Substitutions in a minibinder against a Paraglaciecola CPCC domain protein

The starting design is a helical minibinder of 64 residues, modelled against a cysteine-rich CPCC domain-containing protein from Paraglaciecola.

Target sequence: MSEISGEPATLFACPCCHYRTLTSQGAYEICTVCFWEDDGASEPDDNSSPNHMSVAQGQINFAKFGACDRDMLNHVDPEGKHKYLRASH

Starting design: MSEEEFLRHVARILASPEMQRLRREARDMPALVVRAGAKIGREMGFSEDFLYSLRKEILEWLSQ

Backbone model:
């Protein structure tokens, strides 16, 4: 039997930009704020194969120019920072 | 199917009239479209290097 949950949706913080954009963790969901592909890498030194860089490098890139990779900059949601809460980090 | 053959199939599908009509709505959701393509490619066993190239092809299509 199916049940309808009344609980609000839980959004998880992207490990790269810390905005709560992800509906799950480690499921290869792509963050709309920074375009990070969440393969489960979460610690700064973790390498992320789909992003071709460490989490720390993605964080540096996001802080520097607004996306995890400069090649993705034109594809991030330009209003994304206004739509999502940023988790403390 | 080889990665090269797969890319040719993707290009043909994306050029179809049906996909050209959907491009406007897909443009509003680039992360979801890229994720869908990467999921299919990963299920087919393609390398992460190839999947990154596939992502760029999809994003180029969305930008036309």
């Amino acid at each position: 039997m199916s049940e309808i949950s009344g609980e609000p949706a839980t959004l998880f913080a992207c490990p790269c930009c810390h905005y709560r954009t992800l509906t799950s963790q480690g499921a290869y969901e792509i963050c709309t704020v920074c375009f990070w592909e969440d393969d489960g890498a979460s610690e700064p030194d973790d390498n992320s194969s789909p992003n071709h860089m460490s989490v720390a490098q993605g964080q540096i890139n996001f802080a520097k120019f607004g996306a995890c990779d400069r090649d993705m900059l034109n594809h991030v949601d330009p209003e994304g920072k206004h739509k999502y809460l940023r988790a403390s980090h | 199917m080889s990665e090269e053959e797969f890319l040719r199939h993707v290009a043909r599908i994306l050029a179809s009239p049906e996909m050209q009509r959907l491009r406007r709505e897909a443009r509003d959701m680039p992360a979801l479209v890229v994720r869908a393509g990467a999921k299919i490619g990963r299920e087919m066993g393609f390398s992460e290097d190839f999947l990154y190239s596939l992502r760029k092809e999809i994003l180029e299509w969305l930008s036309q």

The binder meets the target with its third and fourth helices. On helix 3, Pro30, Ala31 and Val34 cover a hydrophobic patch formed by target Ile30 and Phe35. Binder Arg35 lies along target residues 28 to 30 and hydrogen-bonds to the backbone of target Ala27 and Tyr28, while binder Arg42 pairs with target Glu37. Helix 4 contributes Glu48, Tyr52, Arg55, Lys56 and Leu59.

Structures and outcomes here are computed rather than measured, with each change judged from a predicted interface. Every round makes substitutions in the best binder so far, called the template.

In round 1, what comes of changing arginine 35 to histidine, glutamate 48 to tyrosine, tyrosine 52 to tryptophan and leucine 59 to histidine?

Result: The variant ranks far lower and cannot be placed reliably on the target. Histidine may lack the reach of Arg35, and may be too polar to replace Leu59 against target Phe35 and Met72, but no single substitution can be blamed.

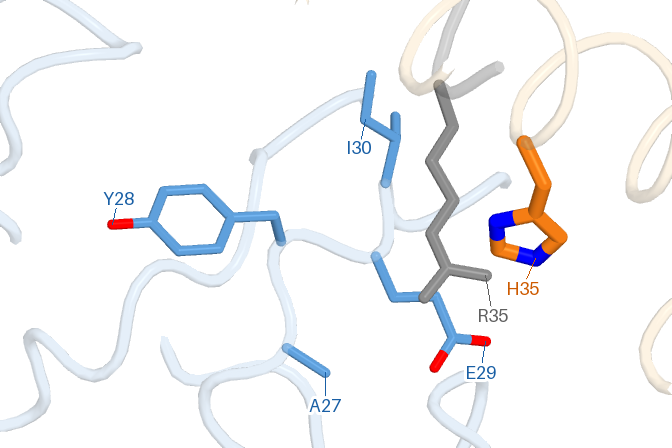
Arginine 35 to histidine, with the old side chain gray, the new one orange, and target Ala27, Tyr28, Glu29 and Ile30 blue. Throughout, dashed lines are the polar contacts of just the one model drawn; the text counts only contacts that most of the models share.

How does round 2 fare, with valine 34 to methionine, arginine 35 to tyrosine, glutamate 48 to alanine and lysine 56 to arginine?

Result: Predicted affinity decreases sharply, and the binding geometry is uncertain. Methionine could crowd the patch where Val34 sits, while alanine probably cannot reach target Ser49 and Pro50 as Glu48 does.

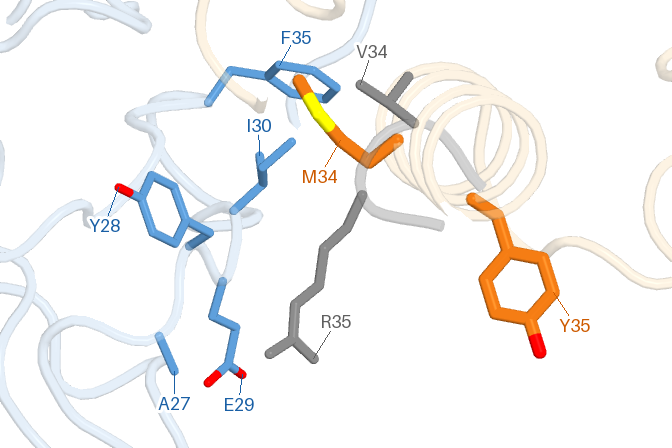
Arginine 35 to tyrosine and valine 34 to methionine, overlaid on the template near target Tyr28, Ile30 and Phe35.

What happens in round 3, with arginine 42 to valine and tyrosine 52 to tryptophan?

Result: The pair is predicted to destabilize the complex greatly, leaving no dependable model. Valine cannot keep the salt bridge to target Glu37, and tryptophan lacks the hydroxyl with which Tyr52 presumably bonds to target Asp69. Either loss could matter.

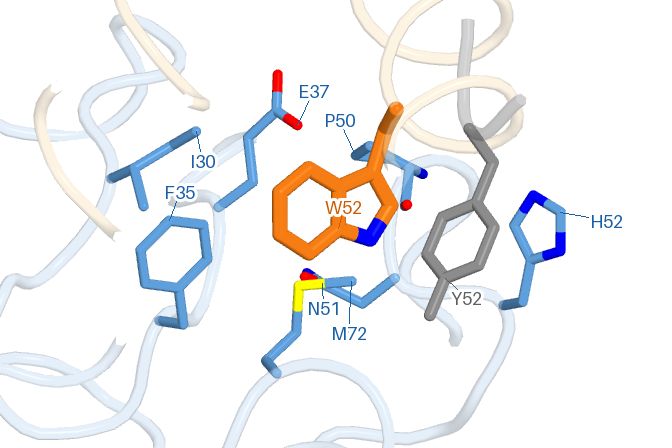
Tyrosine 52 to tryptophan, overlaid on the template near target Pro50, Asn51, His52 and Met72.

Round 4 changes proline 30 to tyrosine, arginine 35 to histidine, glutamate 48 to tyrosine and tyrosine 52 to arginine. Where does it rank?

Result: It is far inferior by the score, and its placement is unresolved. In the template, Pro30 rests on target Phe35 and Tyr52 on target His52 and Met72, fits that such differently shaped replacements may disturb.

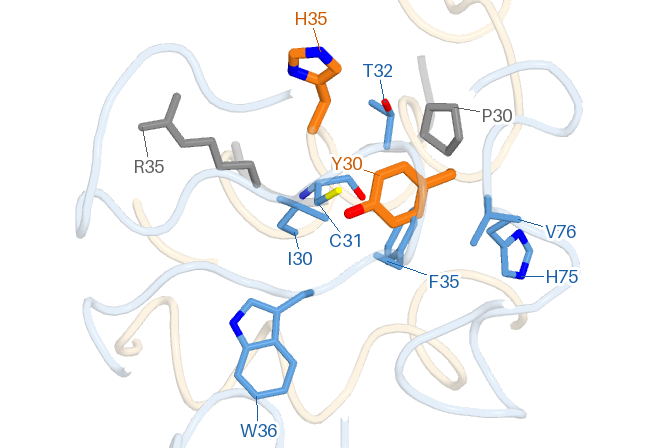
Arginine 35 to histidine and proline 30 to tyrosine, overlaid on the template near target Ile30, Phe35 and His75.

What do alanine 38 to leucine and leucine 59 to methionine do in round 5?

Result: Predicted affinity decreases steeply. Met59 keeps target Phe35 and His75 but loses target Met72, and Leu38 only grazes the target. Binder Tyr52 also leaves target Met72, although Lys56 gains it. Altered packing around that methionine is a plausible cause.

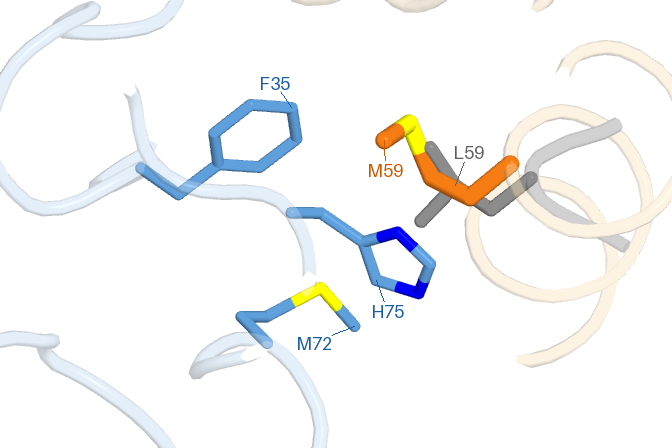
Leucine 59 to methionine beside target Phe35, Met72 and His75.

What about aspartate 49 to glutamine and leucine 59 to glutamate in round 6?

Result: This design ranks much lower, with no trustworthy position on the target. Asp49 only brushes target His52 in the template, so the likelier problem is a charge replacing Leu59 against a largely nonpolar surface.

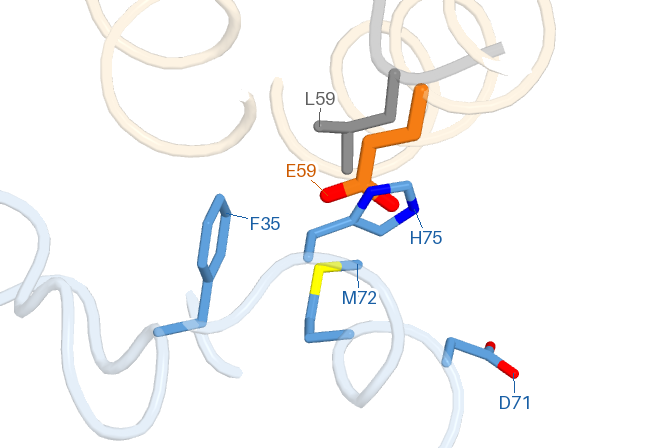
Leucine 59 to glutamate, overlaid on the template near target Phe35, Asp71, Met72 and His75.

Round 7 changes histidine 9 to asparagine, alanine 36 to valine, alanine 38 to leucine and glycine 41 to alanine. What follows?

Result: Predicted affinity is about unchanged, and the template stays. Leu38 skims target Glu37, and the other three make no lasting contact. Binder Pro30 gains target His75, while Arg35 loses its backbone hydrogen bonds and its contact with target Tyr28, so these may be dispensable. Tolerance of Leu38 here points toward Met59 as the trouble in round 5.

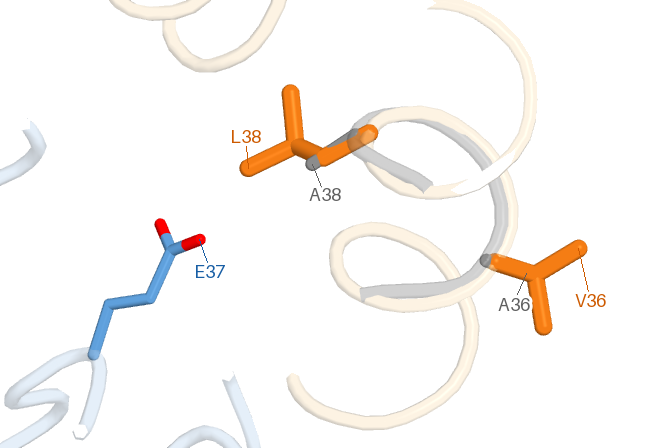
Alanine 38 to leucine and alanine 36 to valine, with target Glu37.

How does round 8 fare, with arginine 55 to lysine and serine 63 to glutamate?

Result: The pair is predicted to stabilize the complex, and this design becomes the template. Lys55 keeps the salt bridge to target Glu37 and the contact with target Met72, adding a hydrogen bond to the backbone of target Pro50. Glu63 lies against and hydrogen-bonds to target His75, which the shorter serine hardly reaches. Binder Asp49 also gains a bond to target His52. The added polar contacts may explain the gain, though neither substitution is tested alone.

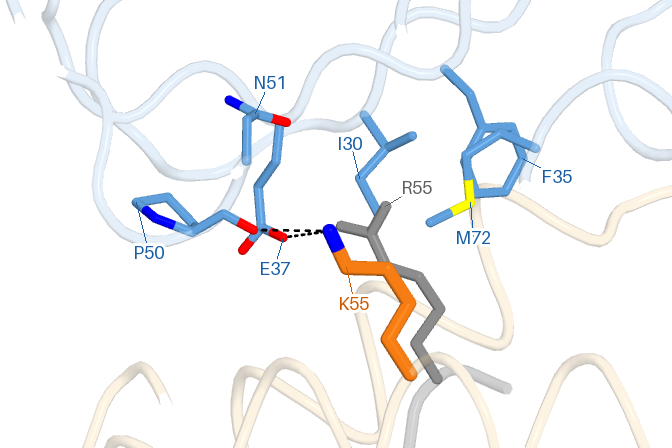
Arginine 55 to lysine beside target Glu37, Pro50 and Met72.

In round 9, what comes of methionine 19 to phenylalanine, alanine 31 to glutamate, arginine 35 to glutamine and arginine 42 to glutamate?

Result: The variant is far inferior to the new template by the score. Glu42 loses the salt bridge to target Glu37 and may repel it, while Glu31 puts a charge on the hydrophobic patch. Gln35 bonds to the backbone of target Ile30 but gives up target Ala27 and Tyr28. Phe19 stays off the interface.

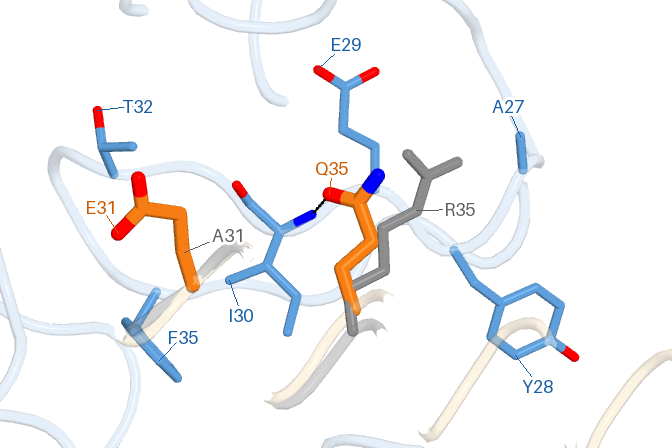
Arginine 35 to glutamine and alanine 31 to glutamate beside target Tyr28, Ile30, Thr32 and Phe35.

Round 10 changes valine 34 to tyrosine, alanine 38 to asparagine, arginine 42 to glutamate and tyrosine 52 to methionine. Where does it rank?

Result: It ranks far lower and finds no clear binding position. Tyrosine may be too large for the place of Val34, and neither Glu42 nor Met52 suits the acidic partners of the old residues, target Glu37 and Asp69.

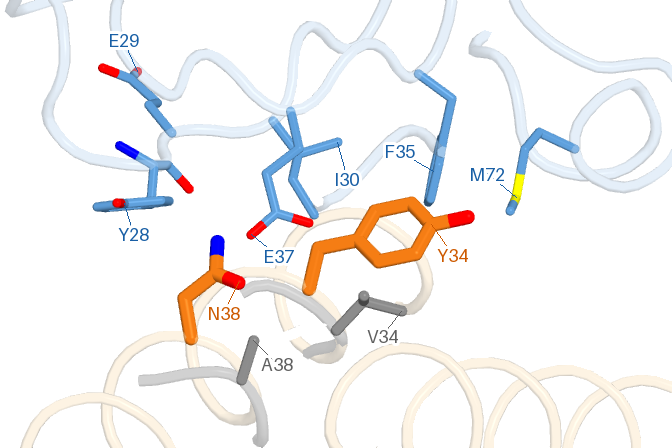
Valine 34 to tyrosine and alanine 38 to asparagine, overlaid on the template near target Ile30, Phe35 and Glu37.

What happens in round 11, with arginine 42 to glutamate, glutamate 48 to alanine, lysine 56 to isoleucine and glutamate 63 to lysine?

Result: Predicted affinity decreases greatly, and the model is too uncertain to show new contacts. The substitutions remove the side chains that form salt bridges from positions 42 and 56 to target Glu37 and Asp71, and may also break the bond to target His75.

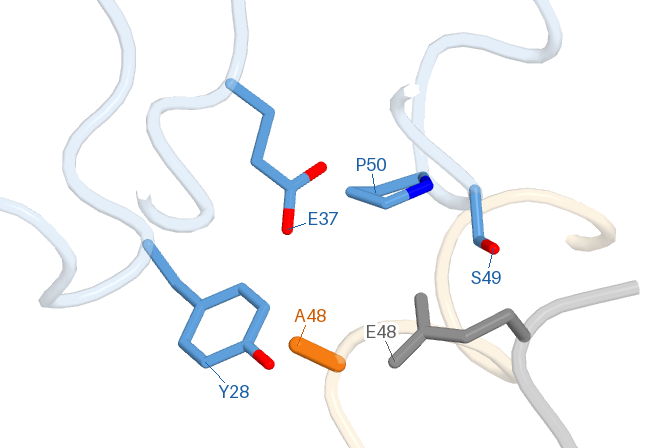
Glutamate 48 to alanine, overlaid on the template near target Glu37, Ser49 and Pro50.

What do valine 34 to leucine, arginine 35 to asparagine, alanine 38 to valine and tyrosine 52 to glutamine do in round 12?

Result: They are predicted to destabilize the complex strongly, probably by thinning its packing. Leu34 and Ala31 lose target Ile30, and Leu59 loses target Phe35. Asn35 makes only a bond to the backbone of target Ile30, Gln52 scarcely meets target His52 and Asp69, and Val38 stays marginal.

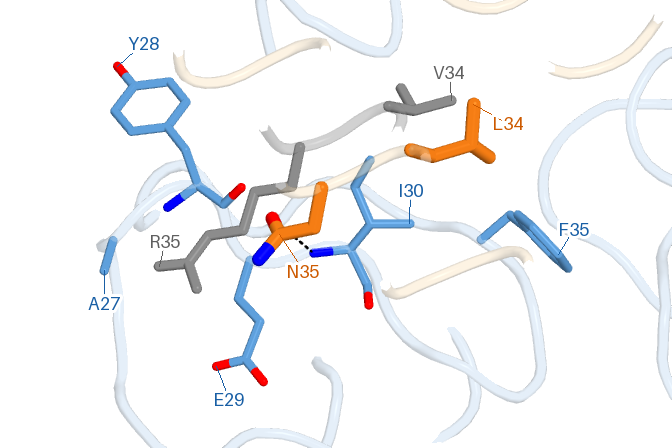
Arginine 35 to asparagine and valine 34 to leucine beside target Tyr28, Ile30 and Phe35.

What about alanine 31 to lysine and arginine 42 to methionine in round 13?

Result: The design ranks much lower, without a credible docked arrangement. A long, charged lysine probably fits poorly where Ala31 meets the hydrophobic patch, and methionine offers no charge to target Glu37.

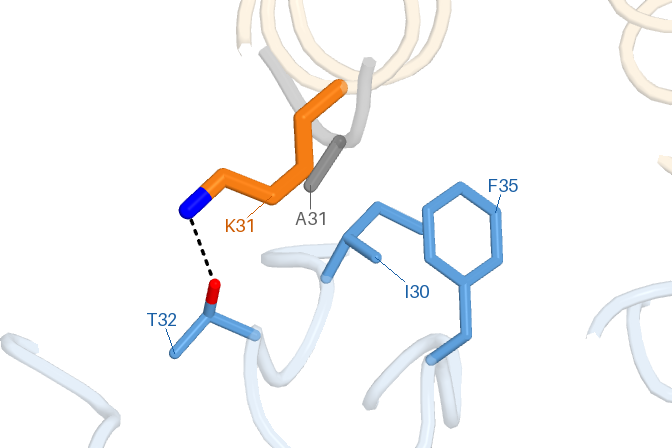
Alanine 31 to lysine, overlaid on the template near target Ile30, Thr32 and Phe35.

Round 14 changes aspartate 28 to serine, alanine 38 to threonine, glutamate 57 to arginine and glutamate 60 to arginine. What follows?

Result: Predicted affinity increases, and all four enter the template. Their own contacts do not explain this: Thr38 only grazes target Glu37, as alanine does, and the rest have no steady partner. Elsewhere, binder Ala31 gains target Thr32 and binder Tyr52 gains target Asn51. The binder also becomes more positive, which may suit a target that is acidic overall.

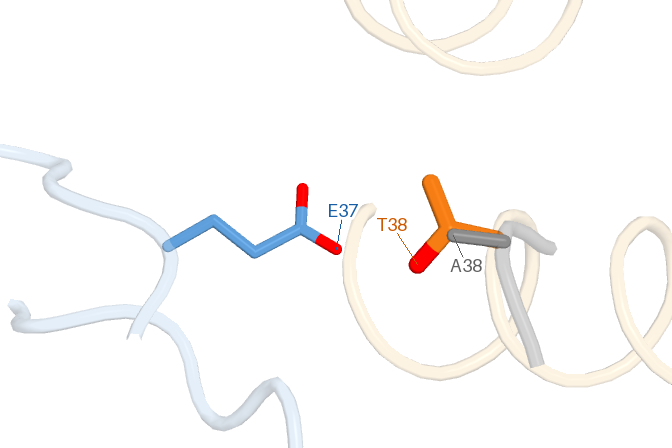
Alanine 38 to threonine beside target Glu37.

How does round 15 fare, with proline 30 to arginine and arginine 35 to serine?

Result: It is far inferior by the score. Arg30 keeps the proline's partners and adds a hydrogen bond to target His75, and the neighbouring binder residues 27 and 28 gain contacts. However, Ser35 retains only target Ile30, Glu48 leaves target Ser49 and Pro50, and Asp49 loses its bond to target His52. These losses appear to outweigh the gains.

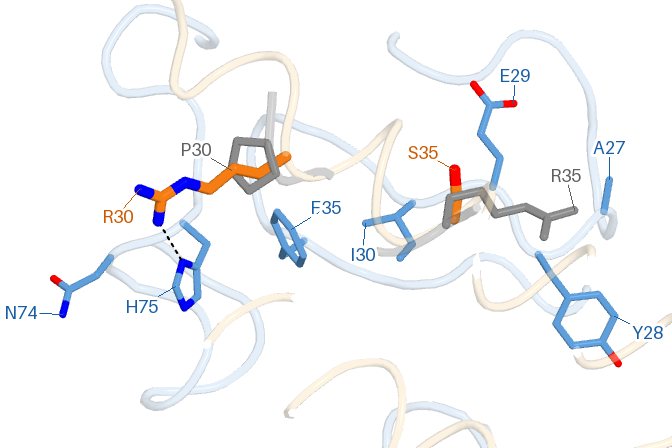
Arginine 35 to serine and proline 30 to arginine beside target Tyr28, Ile30, Phe35 and His75.

In round 16, what comes of proline 30 to valine, arginine 35 to glutamate, tyrosine 52 to isoleucine and lysine 55 to arginine?

Result: Predicted affinity decreases sharply, and the binder's position is undetermined. Glu35 would lie near acidic target Glu29, and isoleucine cannot hydrogen-bond to target Asp69. Restoring Arg55 may also forfeit the bond to target Pro50.

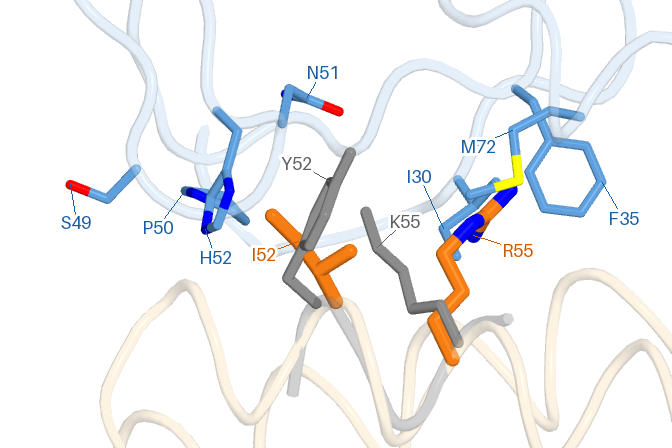
Lysine 55 to arginine and tyrosine 52 to isoleucine, overlaid on the template near target Pro50, Asn51, His52 and Met72.

The best design overall is that of round 14, which combines Lys55 and Glu63 with Ser28, Thr38, Arg57 and Arg60. It ranks far higher than the start, and its interface is predicted with confidence.

Final design: MSEEEFLRHVARILASPEMQRLRREARSMPALVVRAGTKIGREMGFSEDFLYSLKKRILRWLEQ

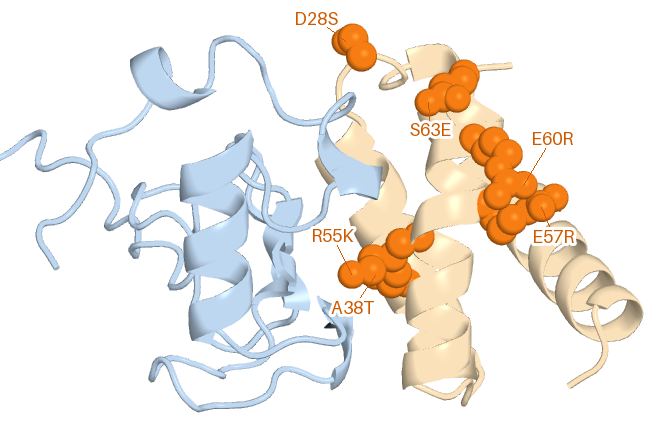
The whole final complex, with the target pale blue, the binder pale orange and side chains that differ from the start as orange spheres.

What does this target want from a binder? Because substitutions always come in groups here, preferences at single positions are inferences. The predictions favor compact nonpolar residues at binder positions 30, 31 and 34 over target Ile30 and Phe35, and leucine at 59 against target Phe35, Met72 and His75. Around that core, they favor a long arginine at 35 along the target strand, tyrosine at 52 by target His52 and Asp69, and glutamate at 63 for target His75. Positive side chains meet the target's acids: Arg42 and Lys55 for target Glu37, and Lys56 for target Asp71. A more positive surface outside the interface may help too. The predictions disfavor designs that put charge or bulk into the hydrophobic core, shorten Arg35, replace Tyr52, or remove or reverse the charge at position 42.